The binder covers a patch of short helices and connecting loops on a carboxymuconolactone decarboxylase-like domain-containing protein from the Terrabacteria group. It is an antibody Fv, with heavy (HC) and light (LC) chains each numbered sequentially. All structures and binding outcomes here come from computed models, not measurements.

Target sequence: MTITPVDAESEDPTLKAIFGRFAHGEREVPLLYRILGNAPSMLDAWTAMAWPLRFDAKSDRGLRELLIMRVALLSASGFEWQAHWPAAVKYGVTHEQLTSLRNWESSLYFSAEEQIALRCTDEIVQDGGASEDCVRELNRHFDSGSCIEIILTAAFYTCVSRTLKSLSIDPDPSDPSLQVFHQQLDNNIG

Starting design: VH: EVKLVESGGGLVKPGGSLKLSCAASGFSIKFSRMSWVRQTPEKRLEWVATIGSTKDITYSLDSVKGRFTFFRDNARNTLYLQMSSLRSEDTAMYFCSRAKNNPFLSYWGQGTLVTVSS VL: DVLMTQTPLSLPVGLGDQASISCRSSQSLLLSNGNSYLEWYLQKPGQSPKLLIYKASNRASGVPDRFSGSGSGTDFTLKISRVEAEDLGVYYCFQIREHSATFGGGTKLEIK

This is the structural model for those sequences.
Amino acid sequence: MTITPVDAESEDPTLKAIFGRFAHGEREVPLLYRILGNAPSMLDAWTAMAWPLRFDAKSDRGLRELLIMRVALLSASGFEWQAHWPAAVKYGVTHEQLTSLRNWESSLYFSAEEQIALRCTDEIVQDGGASEDCVRELNRHFDSGSCIEIILTAAFYTCVSRTLKSLSIDPDPSDPSLQVFHQQLDNNIG
Amino acid sequence: EVKLVESGGGLVKPGGSLKLSCAASGFSIKFSRMSWVRQTPEKRLEWVATIGSTKDITYSLDSVKGRFTFFRDNARNTLYLQMSSLRSEDTAMYFCSRAKNNPFLSYWGQGTLVTVSS
Amino acid sequence: DVLMTQTPLSLPVGLGDQASISCRSSQSLLLSNGNSYLEWYLQKPGQSPKLLIYKASNRASGVPDRFSGSGSGTDFTLKISRVEAEDLGVYYCFQIREHSATFGGGTKLEIK
């Protein structure tokens, strides 16, 4: 028990507005949001970034979910993997792709466009930023707005993964998607 | 235009070595998954290896593991196949190939012939 | 280990005839998104193989519409509605798995 989550029924006006969006959805207020809600203005800024990346971006959502799954794998974030698995599948990421993400560079399941986006993601997560050559090649496959969305998705979800780990937010261990995650981690990510 | 040119084939005795080259133009191999495919004298096509888009990440046919080494020179835009301990069953036309679209081998070179015979 | 069985091995035709080539896999090629990762290639004499069809039914760029692919899962067919001289050669079906691939044994399309 590191930081106590705020009550989902908080009287804080900022939290009520944010948490109210879940009142008519299929899910409870996420644990991450209840913990970040100890700093209401920070949670407000967080959702102002996170929600457009998920719901108001023009690039293919399946691609962005694929990149989030790669970030989760590189960051060893089981919670991020679990949380995004349903969206990845819904938006067209195949089970074959999800079981092959460890070795995407040599896998036949990834397109040229997916490969360059995954490469830029790997450079952002592992090298602290995508190289000029990588971004230039990305822009040969995607318009400039989509390139920005791809880069921000990789960078922001790196931030998300590190925040989740710092807050000790762990996945539900019974979730079957975690078997795929753990199988890939056992073989080291190159 | 995308072009792949294989070279370095020839006649070699069993147990010998050869180094094949695949010179690419019209695209950068740095960002491309590449493949080697061979065609036997019986016209059977065998997929030999996948060469990953970063570093020396490869998967290869079990019968060539330990004998064939795959690498790339991004500066020369050239893919290499170092063959050693060659056997008669390695006799084939060797092609390099690149996927154009997800996830296919869309571009092929003309091939280079390797003959392993005593 | 996915086995790809092509029939017939040799297909003599007259110019203008229809041609039909069958490919059967030992395992389903159907992926979770509903696509079958099955391709068709043509190798003309003295040339390297060239892609005709990908994902079982999609014609590659520049391929005439007399070529059509069909099938899903384990059974696939390539049809040529009216054979032309430039269509002669050896046809291969091709499947992929994560890191490896398998070609069918080939079908030689030749003049009767």

What does HC R33Q + G52L do? HC Arg33 packs against target Ser106, Leu108 and Gln115 and hydrogen-bonds to the Ser107 and Phe110 backbone, while HC Gly52 grazes Glu105 and Ser106. The variant is predicted to bind worse, and its placement is uncertain. Leucine may crowd a spot where glycine fits.

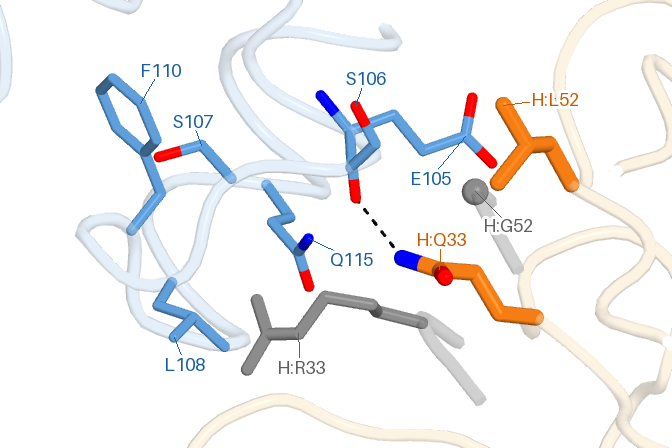
HC R33Q + G52L near target Glu105 to Leu108, with old side chains in gray, new ones in orange and target residues in blue. Only one of the repeated predictions is pictured each time, with dashes for its possible hydrogen bonds; the discussion ignores those that don't recur across predictions.

How about HC F31Y + N102Y with LC I96L? HC Phe31 rests on target Ile116, Arg119, Asp133, Cys134 and Glu137, and LC Ile96 on Leu108 and Tyr109. HC Asn102 has no steady partner. Predicted binding is far weaker. No reliable complex emerges, so the cause is unclear.

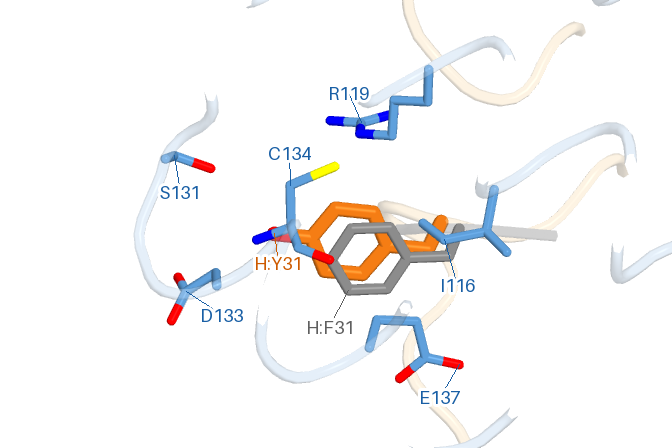
HC F31Y among target Ile116, Arg119, Asp133, Cys134 and Glu137.

What happens with HC N102F and LC I96P? These replace the same unengaged asparagine and the isoleucine on target Leu108 and Tyr109. This variant is predicted to bind far worse, with no settled position. Proline could distort the LC loop, or the ring may not fit.

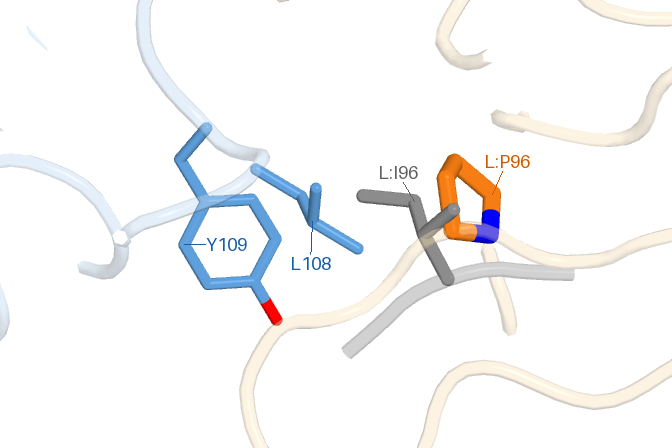
LC I96P, overlaid on the earlier design's pose, beside target Leu108 and Tyr109.

Where does HC F31Y + T54I + P103L lead? HC Phe31 and Thr54 both lean on target Arg119, while HC Pro103 makes no lasting contact. The result is predicted to bind much more weakly and cannot be placed reliably. Losing proline might loosen the loop, though any of the substitutions could be responsible.

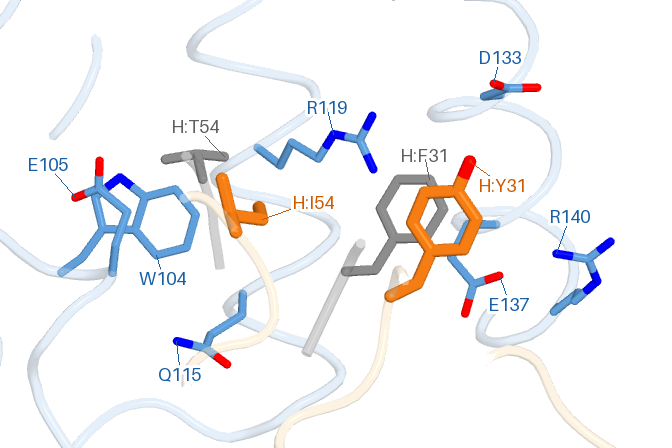
HC F31Y + T54I near target Glu105, Arg119, Asp133 and Glu137.

What about arginines, through HC N102R and LC A101R? HC Asn102 lacks a regular contact, and LC Ala101 only brushes target Leu108. The pair is predicted to bind far worse, leaving the docking uncertain. Long, charged side chains may be hard to accommodate near that leucine.

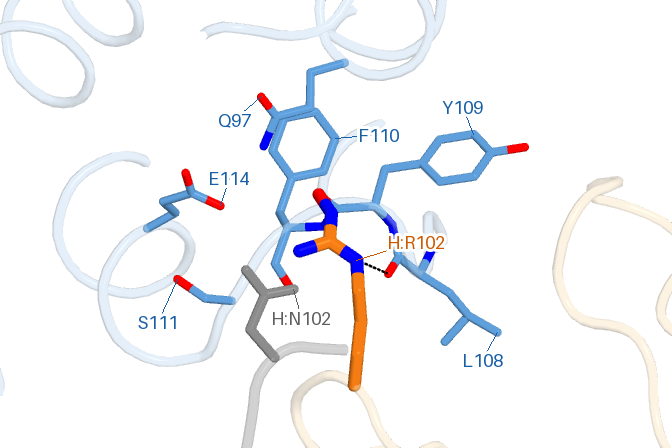
HC N102R beside target Gln97, Leu108 to Ser111 and Glu114.

How does HC R33Q + N101G fare? HC Arg33 grips the target loop around Ser107, and HC Asn101 has no consistent contact. The variant is predicted to bind better and becomes the best design so far.

HC Gln33 hydrogen-bonds to the target Glu105 and Ser107 backbone, and HC Gly101 lightly meets Leu108, Phe110 and Ser111. HC Lys100 gains a backbone bond with target Ala112, while HC Lys30 and Ser53 lose theirs to Arg119 and Glu105. Glycine may let its loop settle closer, though neither substitution is isolated.

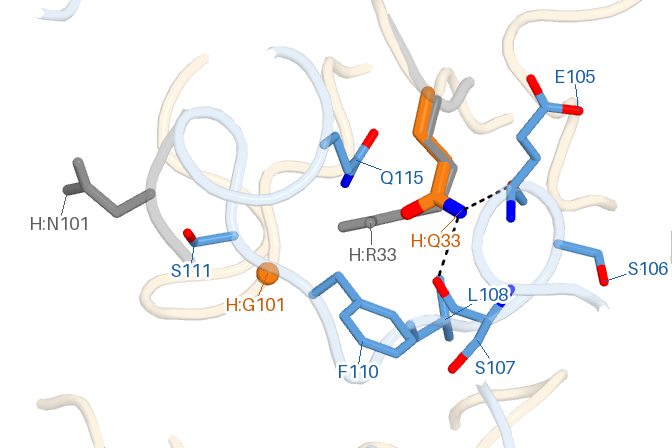
HC R33Q + N101G along target Glu105 to Leu108, Phe110 and Ser111.

What comes of HC T50M + F104G? Both original residues skim target Leu108, and HC Thr50 also skims Ser106. The prediction is weaker binding than the best design so far. Methionine packs on both, but glycine offers no steady contact, and LC Glu98 loses packing on target Ser100 and Ser107. Removing the ring may unsettle the chains around Leu108.

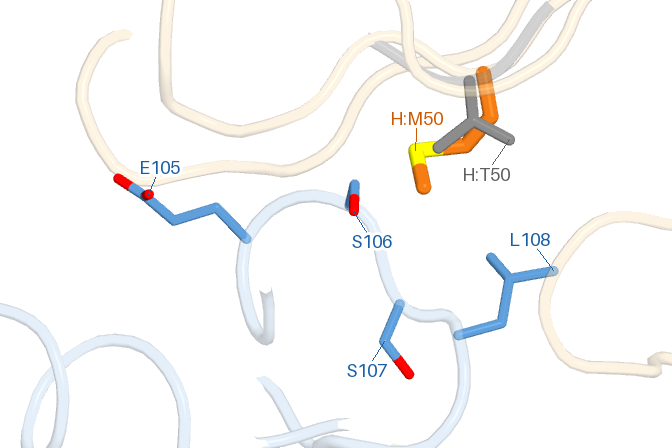
HC T50M next to target Glu105, Ser106, Ser107 and Leu108.

What does LC L31H + E98F + H99Q change? LC Leu31 packs on target Glu96, and LC His99 bonds to the Ser106 backbone. LC Glu98 hydrogen-bonds to target Ser100 and, through its backbone, to Leu108 and Tyr109. The variant is predicted to bind far more weakly, without a dependable pose. Disturbing this polar network is a plausible cause.

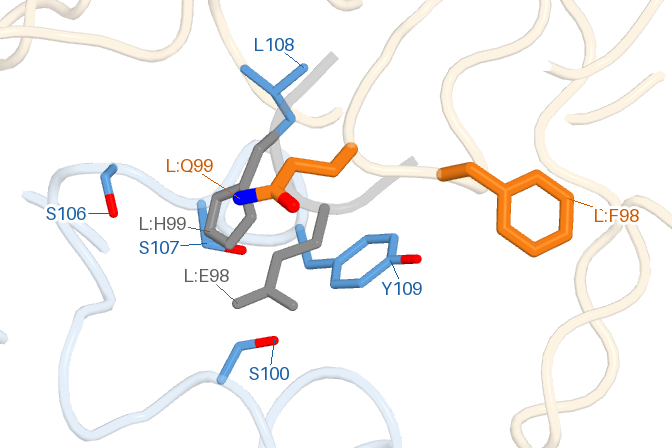
LC E98F + H99Q, overlaid on the earlier design's pose, by target Ser100 and Ser106 to Tyr109.

And HC K100S with LC S32R? HC Lys100 packs on and backbone-bonds to target Ala112, while LC Ser32 hydrogen-bonds to His95 and Glu96. Together they are predicted to bind much worse, and the complex is poorly defined. Arginine could in principle pair with Glu96, but may be too long for serine's niche.

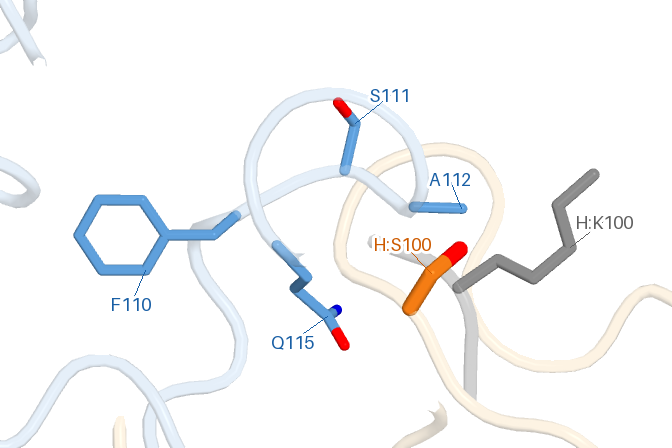
HC K100S near target Phe110, Ser111, Ala112 and Gln115.

What follows from HC F104Y with LC E98Y + S100I? HC Phe104 and LC Ser100 brush target Leu108, while LC Glu98 bonds along that loop. This combination is predicted to bind worse.

HC Tyr104 packs on Leu108 and LC Arg97 gains a salt bridge to target Glu96. However, LC Tyr98 only grazes the loop, LC Ile100 has no steady contact, and the HC loses contacts with Glu105. The lost hydrogen bonds probably outweigh the gains.

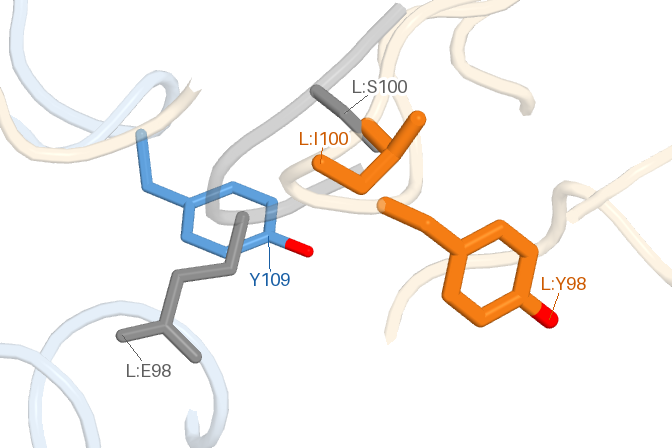
LC E98Y + S100I beside target Tyr109, with the old binder overlaid on the new pose.

How do HC K30Y + F31Y and LC N33T compare? HC Lys30 forms a salt bridge with target Asp133, HC Phe31 lies beside it, and LC Asn33 packs on Thr94. Binding is predicted to weaken.

HC Tyr31 keeps most of the ring's packing and bonds to the target Cys134 backbone. But HC Tyr30 finds no stable partner, LC Thr33 hardly reaches Thr94, and LC Ser32 loses its side-chain bond to Glu96. The missing salt bridge likely contributes.

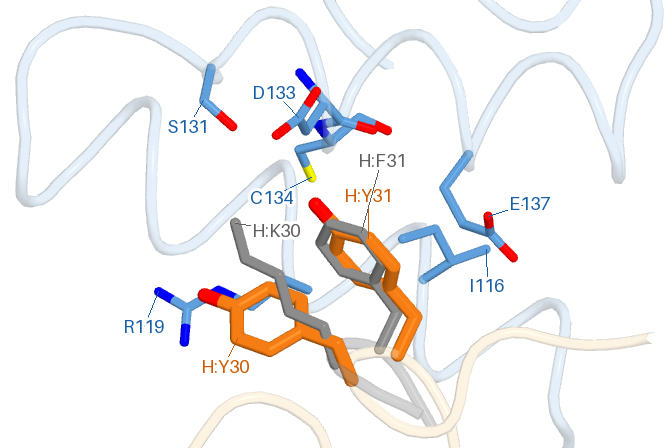
HC K30Y + F31Y facing target Ile116, Arg119, Asp133, Cys134 and Glu137.

What is the effect of HC G101A and LC R97G? HC Gly101 lightly touches target Leu108, Phe110 and Ser111, and LC Arg97 skims Leu108 and Tyr109. The variant is predicted to bind more tightly, and both substitutions carry forward.

HC Ala101 packs on target Tyr109 and Phe110 and bonds to the Phe110 backbone, while HC Lys100 loses its Ala112 bond. LC Gly97 stays marginal, but HC Thr58 now meets target Ser106 and LC Ser32 packs on His95. Either the added methyl or the shed arginine might improve the fit.

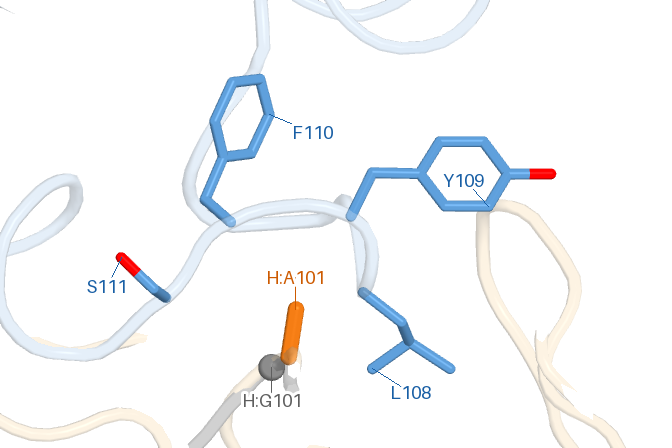
HC G101A alongside target Leu108, Tyr109, Phe110 and Ser111.

What about HC S53P + N102G? HC Ser53 now hydrogen-bonds to target Glu105, and HC Asn102 remains unengaged. Predicted binding is about the same, so the best design so far stands. Proline packs on target Trp104 and Glu105, perhaps offsetting the bonds lost from HC Ser53 and Thr54. The glycine has no steady contact.

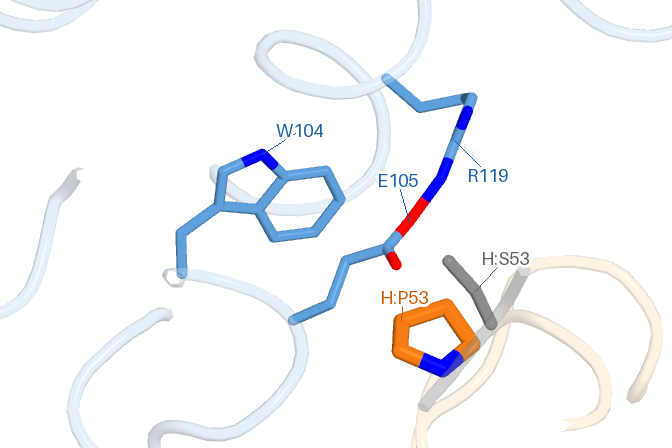
HC S53P near target Trp104, Glu105 and Arg119.

How does HC G52L + A99N turn out? HC Gly52 just reaches target Glu105, and HC Ala99 just reaches Gln115. The variant is predicted to bind far worse, with no trustworthy placement. Both variants carrying Leu52 fare poorly, suggesting little room there.

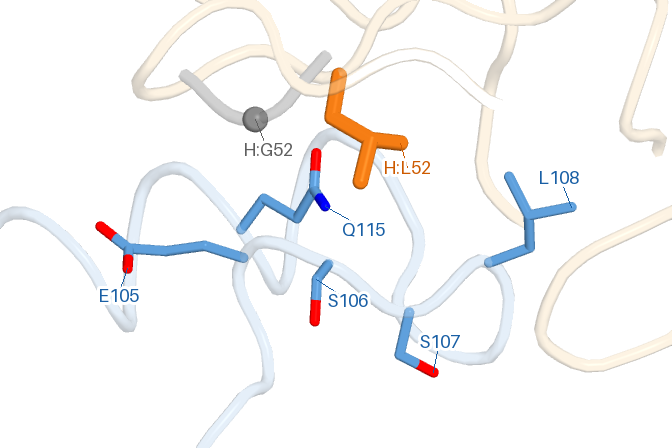
HC G52L beside target Glu105 to Leu108 and Gln115.

What does HC S53P + A99N + A101G do? HC Ser53 bonds to target Glu105, HC Ala99 brushes Gln115, and HC Ala101 holds Tyr109 and Phe110. This variant is predicted to bind better and is kept.

HC Pro53 packs on target Glu105, HC Asn99 grazes Leu108, and HC Gly101 trades alanine's contacts for a light touch on Ser111. HC Lys100 regains its backbone bond to Ala112. These contacts do not clearly explain the gain, although proline may stiffen its loop.

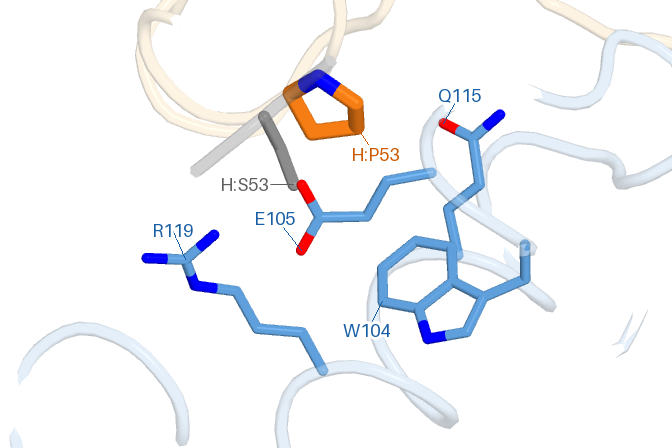
HC S53P with target Trp104, Glu105, Gln115 and Arg119.

That makes it the best design overall, carrying HC R33Q + S53P + A99N + N101G and LC R97G. It is predicted to bind far better than the start, with moderate confidence in the modelled interface.

Final design: VH: EVKLVESGGGLVKPGGSLKLSCAASGFSIKFSQMSWVRQTPEKRLEWVATIGPTKDITYSLDSVKGRFTFFRDNARNTLYLQMSSLRSEDTAMYFCSRNKGNPFLSYWGQGTLVTVSS VL: DVLMTQTPLSLPVGLGDQASISCRSSQSLLLSNGNSYLEWYLQKPGQSPKLLIYKASNRASGVPDRFSGSGSGTDFTLKISRVEAEDLGVYYCFQIGEHSATFGGGTKLEIK

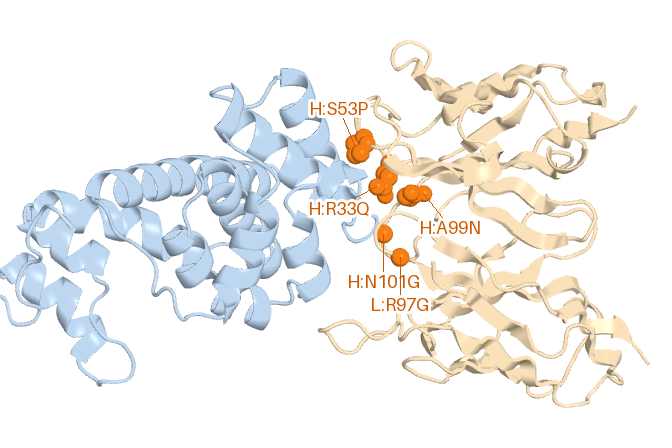
The whole final complex, with the target pale blue, the binder pale orange and side chains that differ from the start as orange spheres.

The predictions favor a binder that follows the target's Glu105 to Ala112 stretch with hydrogen bonds, many of them to backbone. Polar HC Gln33, HC Thr54, LC Glu98 and LC His99 supply these, along with the HC Lys100 backbone. Glycine or alanine suits HC 101, and hydrophobic HC Phe104 and LC Ile96 cover target Leu108.

On one flank, the models favor an aromatic ring at HC 31 against target Ile116 and Arg119, with positive HC Lys30 facing Asp133. On the other, small, polar LC Ser32 fits against target His95 and Glu96.

They disfavor leucine at HC 52, large side chains at HC 102, aromatics at LC 98 and replacing LC Ile96, and no variant with HC Tyr31 improves. Since every substitution came with others, these preferences remain inferences.